User: The target is a nuclease from Bacterioplanes sanyensis, possibly just one domain: MLRLIFSLFIFININAQAQTVNVDRVVRVYDGDTITVDIAQWPAIVGESISVRIRGIDTPEIRGKCEEEKIKARQARDYVADLLSDADQVQLTNIERGKYFRLIADVLFDNQDLATQVLQQQLARPYEGGKRQSWCDTNH

The starting binder is a nanobody: DVQLVESGGGLVQPGGSLRLSCAASESLSNIVTMAWYRQGPGEQRELVAVINRGGSAEYADSVKGRFTISRDNAKNMVYLLMSNLRPEDTAVYYCNRIIPNPWGQGTQVTVSS

Structure prediction before any mutation:
Amino acid sequence: MLRLIFSLFIFININAQAQTVNVDRVVRVYDGDTITVDIAQWPAIVGESISVRIRGIDTPEIRGKCEEEKIKARQARDYVADLLSDADQVQLTNIERGKYFRLIADVLFDNQDLATQVLQQQLARPYEGGKRQSWCDTNH
Amino acid sequence: DVQLVESGGGLVQPGGSLRLSCAASESLSNIVTMAWYRQGPGEQRELVAVINRGGSAEYADSVKGRFTISRDNAKNMVYLLMSNLRPEDTAVYYCNRIIPNPWGQGTQVTVSS
């Protein structure tokens, strides 16, 4: 009689809790999807004036190829700057390493998702990576 | 989606003026940036002007100093005052948001002697 050993595979659910990091200062808002921050709890070489790409959105570029893109970019930038300047608390969560010492993160301001606010105002497009749509093409 | 209805177009002589209106179906108080676009015969649609909720405006170089965008959030209206009109301003004019919703009918502006 061959005893079948029933190996119980215990699936360990590793819940990656969102690591929330306080932003001590918003140094600048470059455009609607890119900000520069100070994170005092990190070593200075990492946390001082670190660039953050706001996850999930694409905004026009300040140095875009056409006048229309540049105008739209300033509208998105100014909105993000206004939201963050009025906020009591700015936080990063779901932080990933981006290219060239750049973070990719969700940005929270007073417990509100920044990307969601910019999308609701139609100042950004949803973006999950890949090729970016032109901001200079007026016929969609 | 907000629904937008353009009006106030017509035939005008070179150097003339027109005021375009845009009626919104919902409160403009919740919309940060409104814009005017235009499309001339055989041309691509182009951005003409933008205005934010606080009344700060920007213009395409082709219309700076001649056009004025404004908004009345209480009346849910956006306006485009066009002065010193030129034949090259002949187009269908549309209002929209920065990332355009579906386009409305627009309003035809024709600048001709």
């Amino acid at each position: 009689m061959l005893r079948l050993i029933f190996s119980l595979f215990i699936f360990i659910n590793i819940n990656a809790q969102a690591q929330t990091v306080n932003v001590d200062r918003v140094v600048r808002v470059y455009d609607g999807d890119t900000i520069t921050v100070d994170i005092a709890q990190w070593p200075a070489i990492v946390g001082e004036s670190i660039s953050v790409r706001i996850r999930g959105i694409d905004t026009p570029e300040i140095r875009g190829k056409c006048e229309e893109e540049k105008i739209k970019a300033r509208q998105a930038r100014d909105y993000v700057a206004d939201l963050l300047s009025d906020a009591d608390q700015v936080q990063l969560t779901n932080i990933e390493r981006g290219k060239y010492f750049r973070l990719i993160a969700d940005v929270l301001f007073d417990n509100q998702d920044l990307a969601t606010q910019v999308l609701q105002q139609q100042l950004a497009r949803p973006y999950e990576g890949g090729k970016r749509q032109s901001w200079c093409d007026t016929n969609h | 989606d907000v629904q937008l209805v353009e009006s106030g177009g017509g035939l005008v002589q070179p150097g003339g003026s027109l005021r375009l209106s845009c009626a919104a179906s919902e409160s403009l108080s919740n919309i940060v940036t409104m814009a005017w676009y235009r499309q001339g015969p055989g041309e691509q649609r182009e951005l003409v002007a933008v205005i934010n909720r606080g009344g700060s405006a920007e213009y395409a170089d082709s219309v700076k100093g001649r056009f004025t965008i404004s908004r009345d959030n209480a009346k849910n209206m956006v306006y485009l005052l066009m002065s010193n009109l030129r034949p090259e301003d002949t187009a269908v004019y549309y209002c929209n948001r920065i990332i355009p919703n579906p386009w409305g009918q627009g309003t035809q502006v024709t600048v001709s002697s």

How does it sit?

Expert: All structures and binding verdicts here are computed, not measured. Numbering is sequential along each chain, with no antibody scheme.

The binder's V50 and L47 rest on a target helix around I71, while its E58 forms a salt bridge with target R74. CDR1 reaches the target's Q75, Y79 and Q121, and CDR3 runs along its Q120 to R125 stretch. Each round is compared with the template, the best design so far.

User: What does the binder mutation V50H do?

Expert: V50, in CDR2, lies against the target's I71 and Q75. The modelled interface deteriorates sharply, leaving no reliable pose. A bulkier, polar ring probably fits poorly against that helix.

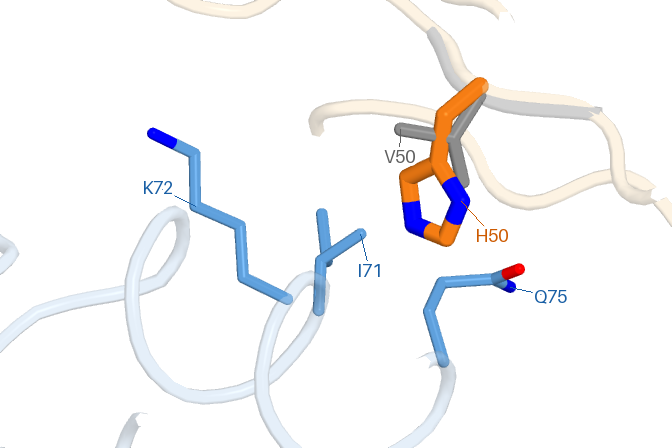
V50H overlaid near target I71, K72 and Q75, with the old side chain gray, the new one orange and target residues blue. Dashes in these pictures mark polar contacts in a single prediction; the text follows the consensus of the predictions, so the two can differ.

User: And P100G?

Expert: P100, in CDR3, makes no consistent target contact. The modelled interface improves, and this becomes the template. G100 only grazes target Q122, so contacts explain little; added flexibility may help the loop settle in this sequence.

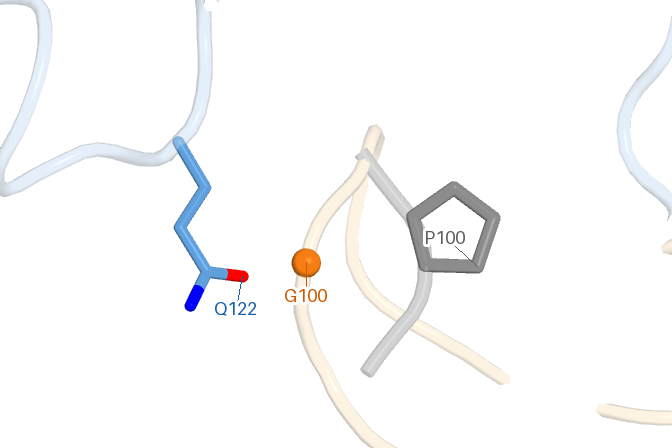
P100G overlaid near target Q122.

User: What about V50S?

Expert: This replaces the same valine on target I71 and Q75. The modelled interface deteriorates badly, and no trustworthy pose emerges. Serine is small, so bulk cannot explain both results here; the site likely needs valine's nonpolar surface.

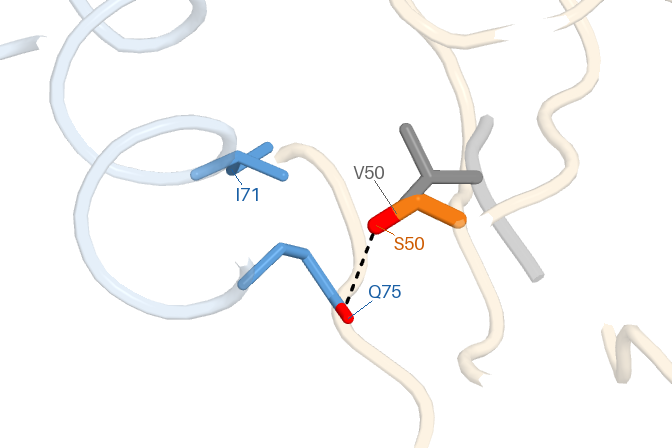
V50S beside target I71 and Q75.

User: How does T33W/R97N/I98L/N101S fare?

Expert: In CDR1, T33 rests on and hydrogen-bonds to target Q75. In CDR3, R97 bonds to the target's Q120 backbone and Q122, I98 lies against its K72 and L123, and N101 brushes Q122. Together the mutations make the modelled interface deteriorate steeply. The pose is uncertain, and no single mutation can be blamed.

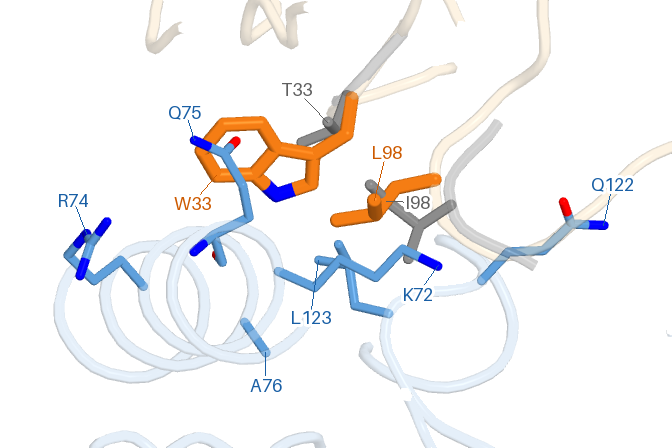
I98L and T33W overlaid near target K72, Q75 and L123.

User: What happens with I99S?

Expert: I99, in CDR3, nestles against the target's Q122, A124, R125 and W135. There is a large deterioration in the modelled interface, with no dependable placement. Serine probably leaves this partly hydrophobic patch uncovered.

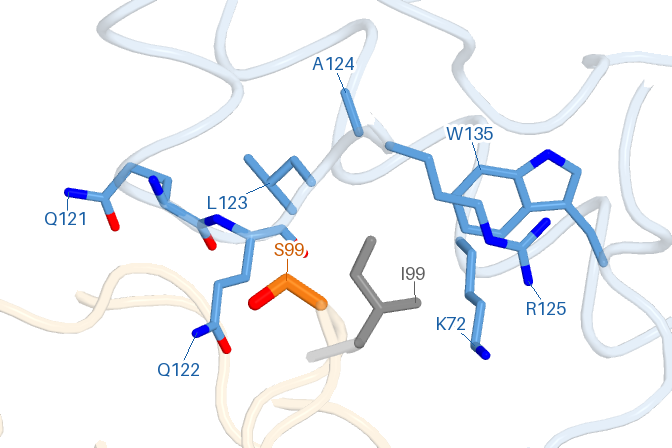
I99S overlaid near target Q122, A124, R125 and W135.

User: And T33W/Y59F/I99V/G100R?

Expert: T33 holds target Q75 and I99 covers the W135 patch. Y59, in CDR2, skims target E67 and I71, as G100 does Q122. The modelled interface deteriorates greatly, and the binder cannot be placed with confidence. Bulky W33 is again a suspect, but this round does not isolate it.

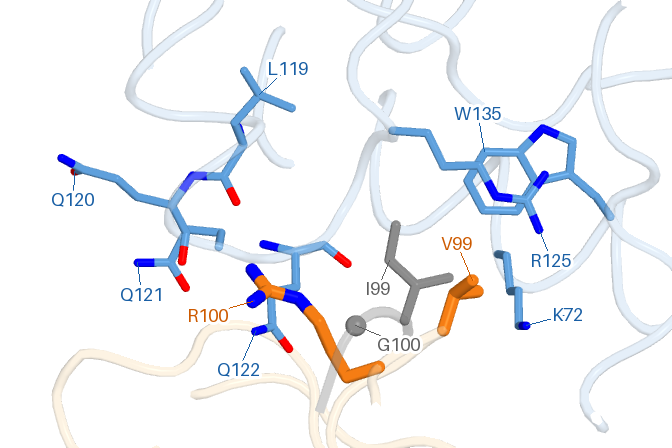
I99V and G100R overlaid near target Q122, R125 and W135.

User: R97K keeps the charge. What does it do?

Expert: R97 hydrogen-bonds to the target's Q120 backbone and to Q122, which it also leans on. With lysine, the modelled interface deteriorates markedly. K97 keeps only the Q122 bond. Elsewhere, binder N30 loses its bond to target Q121, and binder Y37 and I99 come away from target T138 and R125, respectively. Arginine's reach and branched hydrogen-bonding tip seem to matter beyond its charge.

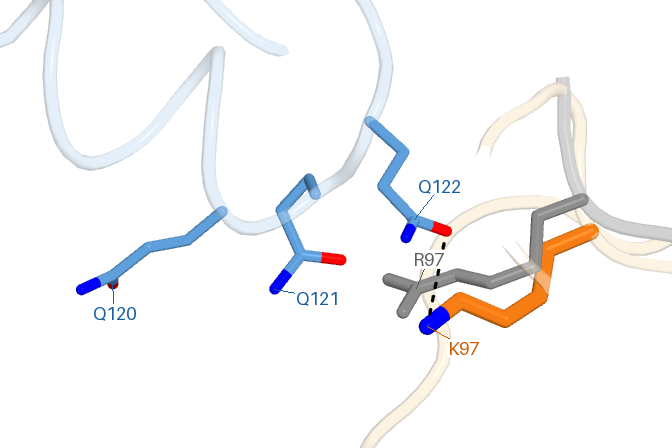
R97K beside target Q120, Q121 and Q122.

User: What about T33G/R97Y/I98W/I99T?

Expert: These binder residues meet the target at Q75, Q120/Q122, K72/L123 and the W135 patch, respectively. The modelled interface deteriorates severely and has no credible pose. Several anchors change at once, so their effects cannot be separated.

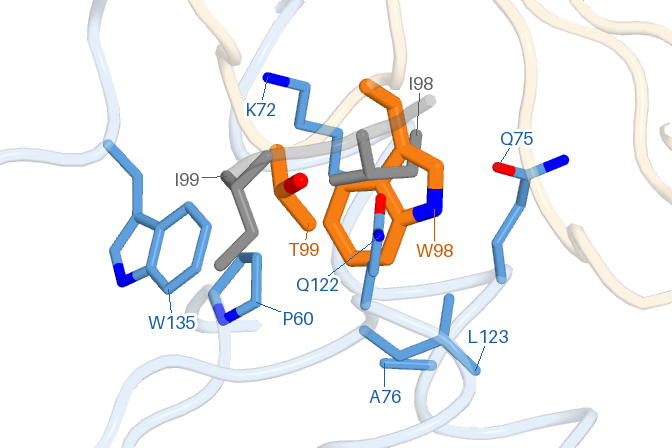
I99T and I98W near target K72, L123 and W135.

User: And V32L?

Expert: V32, in CDR1, sits against target Y79 and Q121, with a backbone hydrogen bond to the latter. Leucine brings a steep deterioration of the modelled interface, and the placement becomes unreliable. Both residues are hydrophobic, so leucine's extra length or different branching is the likely problem.

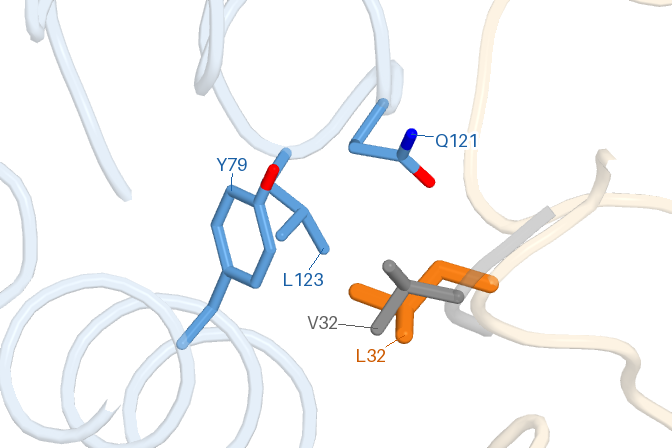
V32L beside target Y79, Q121 and L123.

User: What does T33R do?

Expert: T33 is the residue resting on and bonded to target Q75. The modelled interface deteriorates heavily, with no convincing pose. Arginine may be too long for this spot, and its charge may be unwelcome near the target's K72 and R74.

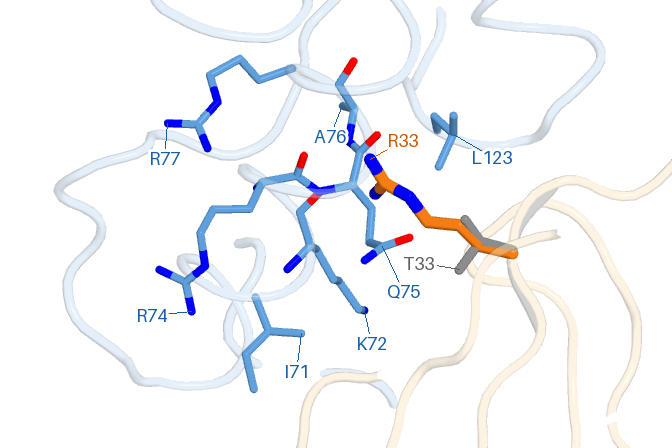
T33R overlaid near target K72, R74, Q75 and L123.

User: How about N101G?

Expert: In the template, N101 only brushes target Q122. The modelled interface improves, so the template now carries P100G/N101G. G101 has no regular contact, and binder Y37 leaves target T138. Those changes do not explain the gain, though an easier turn at the end of CDR3 might.

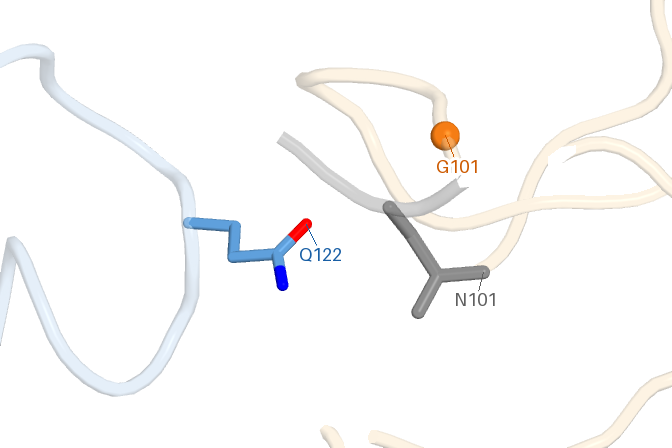
N101G beside target Q122.

User: And N30G/T33V/I99V/G100P?

Expert: N30, in CDR1, makes a backbone hydrogen bond to target Q121, and T33 holds Q75. I99 covers target Q122, A124 and W135, while G100 has no lasting contact. With this set the modelled interface improves, and all four mutations enter the template.

G30 keeps the bond, which needs no side chain. V33 gives up its hydrogen bond but lies against both Q75 and L123 of the target. V99 keeps the backbone-to-backbone bond with target Q122 and the same packing, and also reaches R125. P100 makes no steady contact. Elsewhere, binder Y37 settles on target K72, and binder E58 bonds to target Q75.

Valine, shaped like threonine but nonpolar, plausibly suits L123, yet no mutation can take individual credit. The round does show that proline is acceptable at 100, and that I99V need not be harmful.

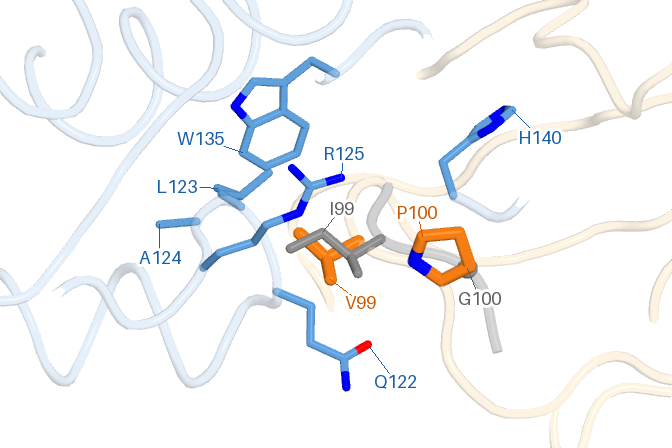
I99V and G100P near target Q122, A124, R125 and W135.

User: What happens with V33L?

Expert: V33 is tucked against target Q75 and L123. The modelled interface deteriorates sharply, and no pose is dependable. As with arginine here, the longer side chain probably lacks room.

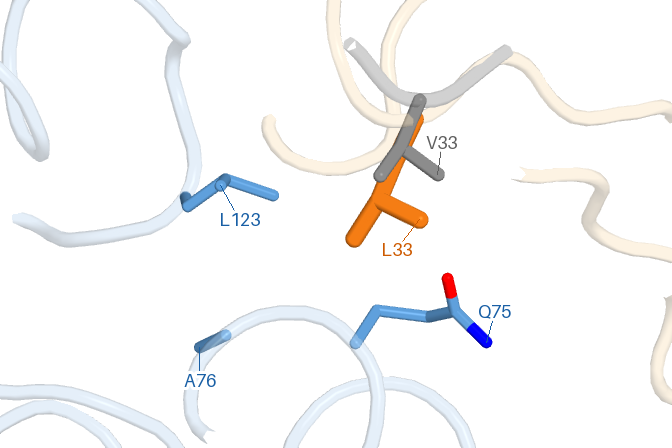
V33L overlaid near target Q75, A76 and L123.

User: And V50G?

Expert: V50 still covers target I71 and Q75. Without its side chain, the modelled interface deteriorates a great deal and the pose is in doubt. Glycine presumably leaves a gap, which fits the histidine and serine results in pointing to a compact nonpolar residue here.

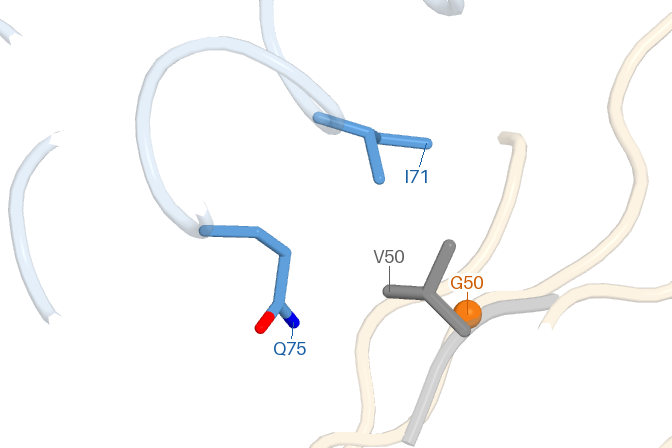
V50G beside target I71 and Q75.

User: What about V33F/N52Y/R97L/G101R?

Expert: V33 meets target Q75 and L123, and R97 holds target Q120 and Q122. N52, in CDR2, grazes target Q75, as G101 now does Q122. The result is a major deterioration of the modelled interface, without a reliable pose. Crowding at 33 and the loss of arginine at 97 are both plausible causes, but neither is isolated.

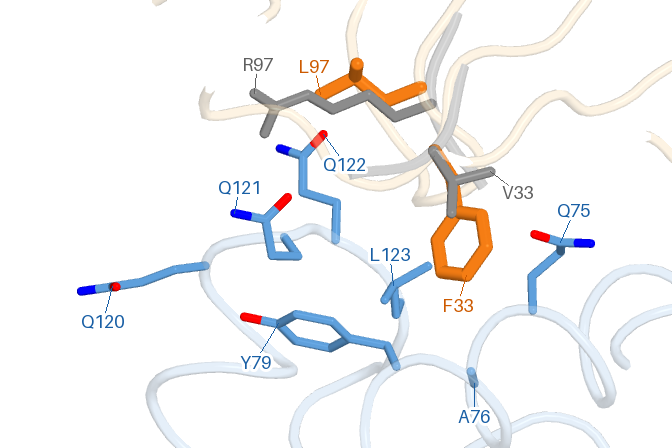
V33F and R97L overlaid near target Q75, Q120, Q122 and L123.

User: And R97Y alone?

Expert: R97 bonds to the target's Q120 backbone and leans on Q122. The modelled interface deteriorates strongly. Y97 still rests on Q122 but loses the Q120 bond. Lysine loses it too, which suggests that this bond is an important anchor.

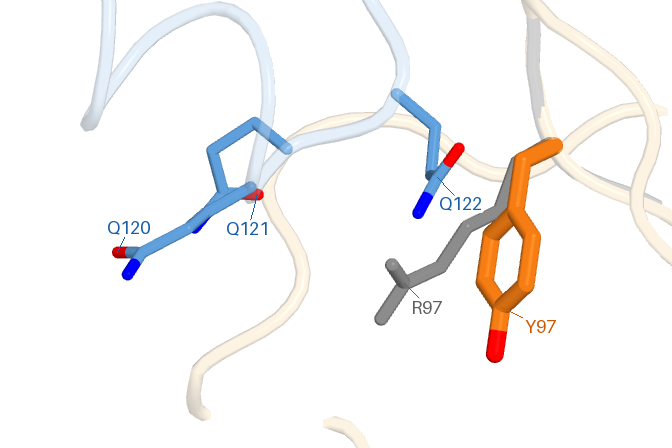
R97Y beside target Q120, Q121 and Q122.

User: Which design comes out best overall?

Expert: The best carries N30G/T33V/I99V/N101G, with position 100 back to proline. Its modelled interface improves greatly over the start and is confidently predicted, although real binding is unknown.

Its sequence is: DVQLVESGGGLVQPGGSLRLSCAASESLSGIVVMAWYRQGPGEQRELVAVINRGGSAEYADSVKGRFTISRDNAKNMVYLLMSNLRPEDTAVYYCNRIVPGPWGQGTQVTVSS

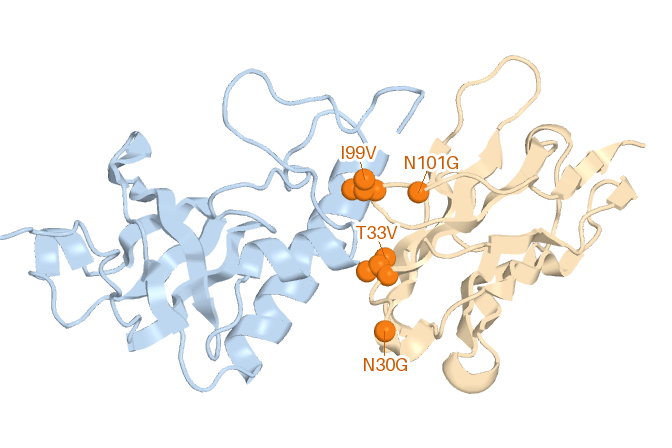
The final complex, with the target pale blue, the binder pale orange and side chains that differ from the start as orange spheres.

User: So what does this target want from a binder?

Expert: The predictions favor compact, branched, nonpolar side chains: V32 on the target's Y79 and Q121, V33 on its Q75 and L123, and V50 on its I71 and Q75. In CDR3, they favor arginine at 97 to reach the target's Q120 backbone, and valine or isoleucine at 99 on its A124, R125 and W135.

The best design also keeps binder I98 on target K72 and L123, L47 on the helix around target I71, and E58 paired with target R74, though none is tested alone. Binder positions 30, 100 and 101 contribute little through side chains, and each accepts glycine.

The predictions argue against longer side chains at 32 and 33, polar residues or glycine at 50, serine at 99, and replacing R97, even with lysine.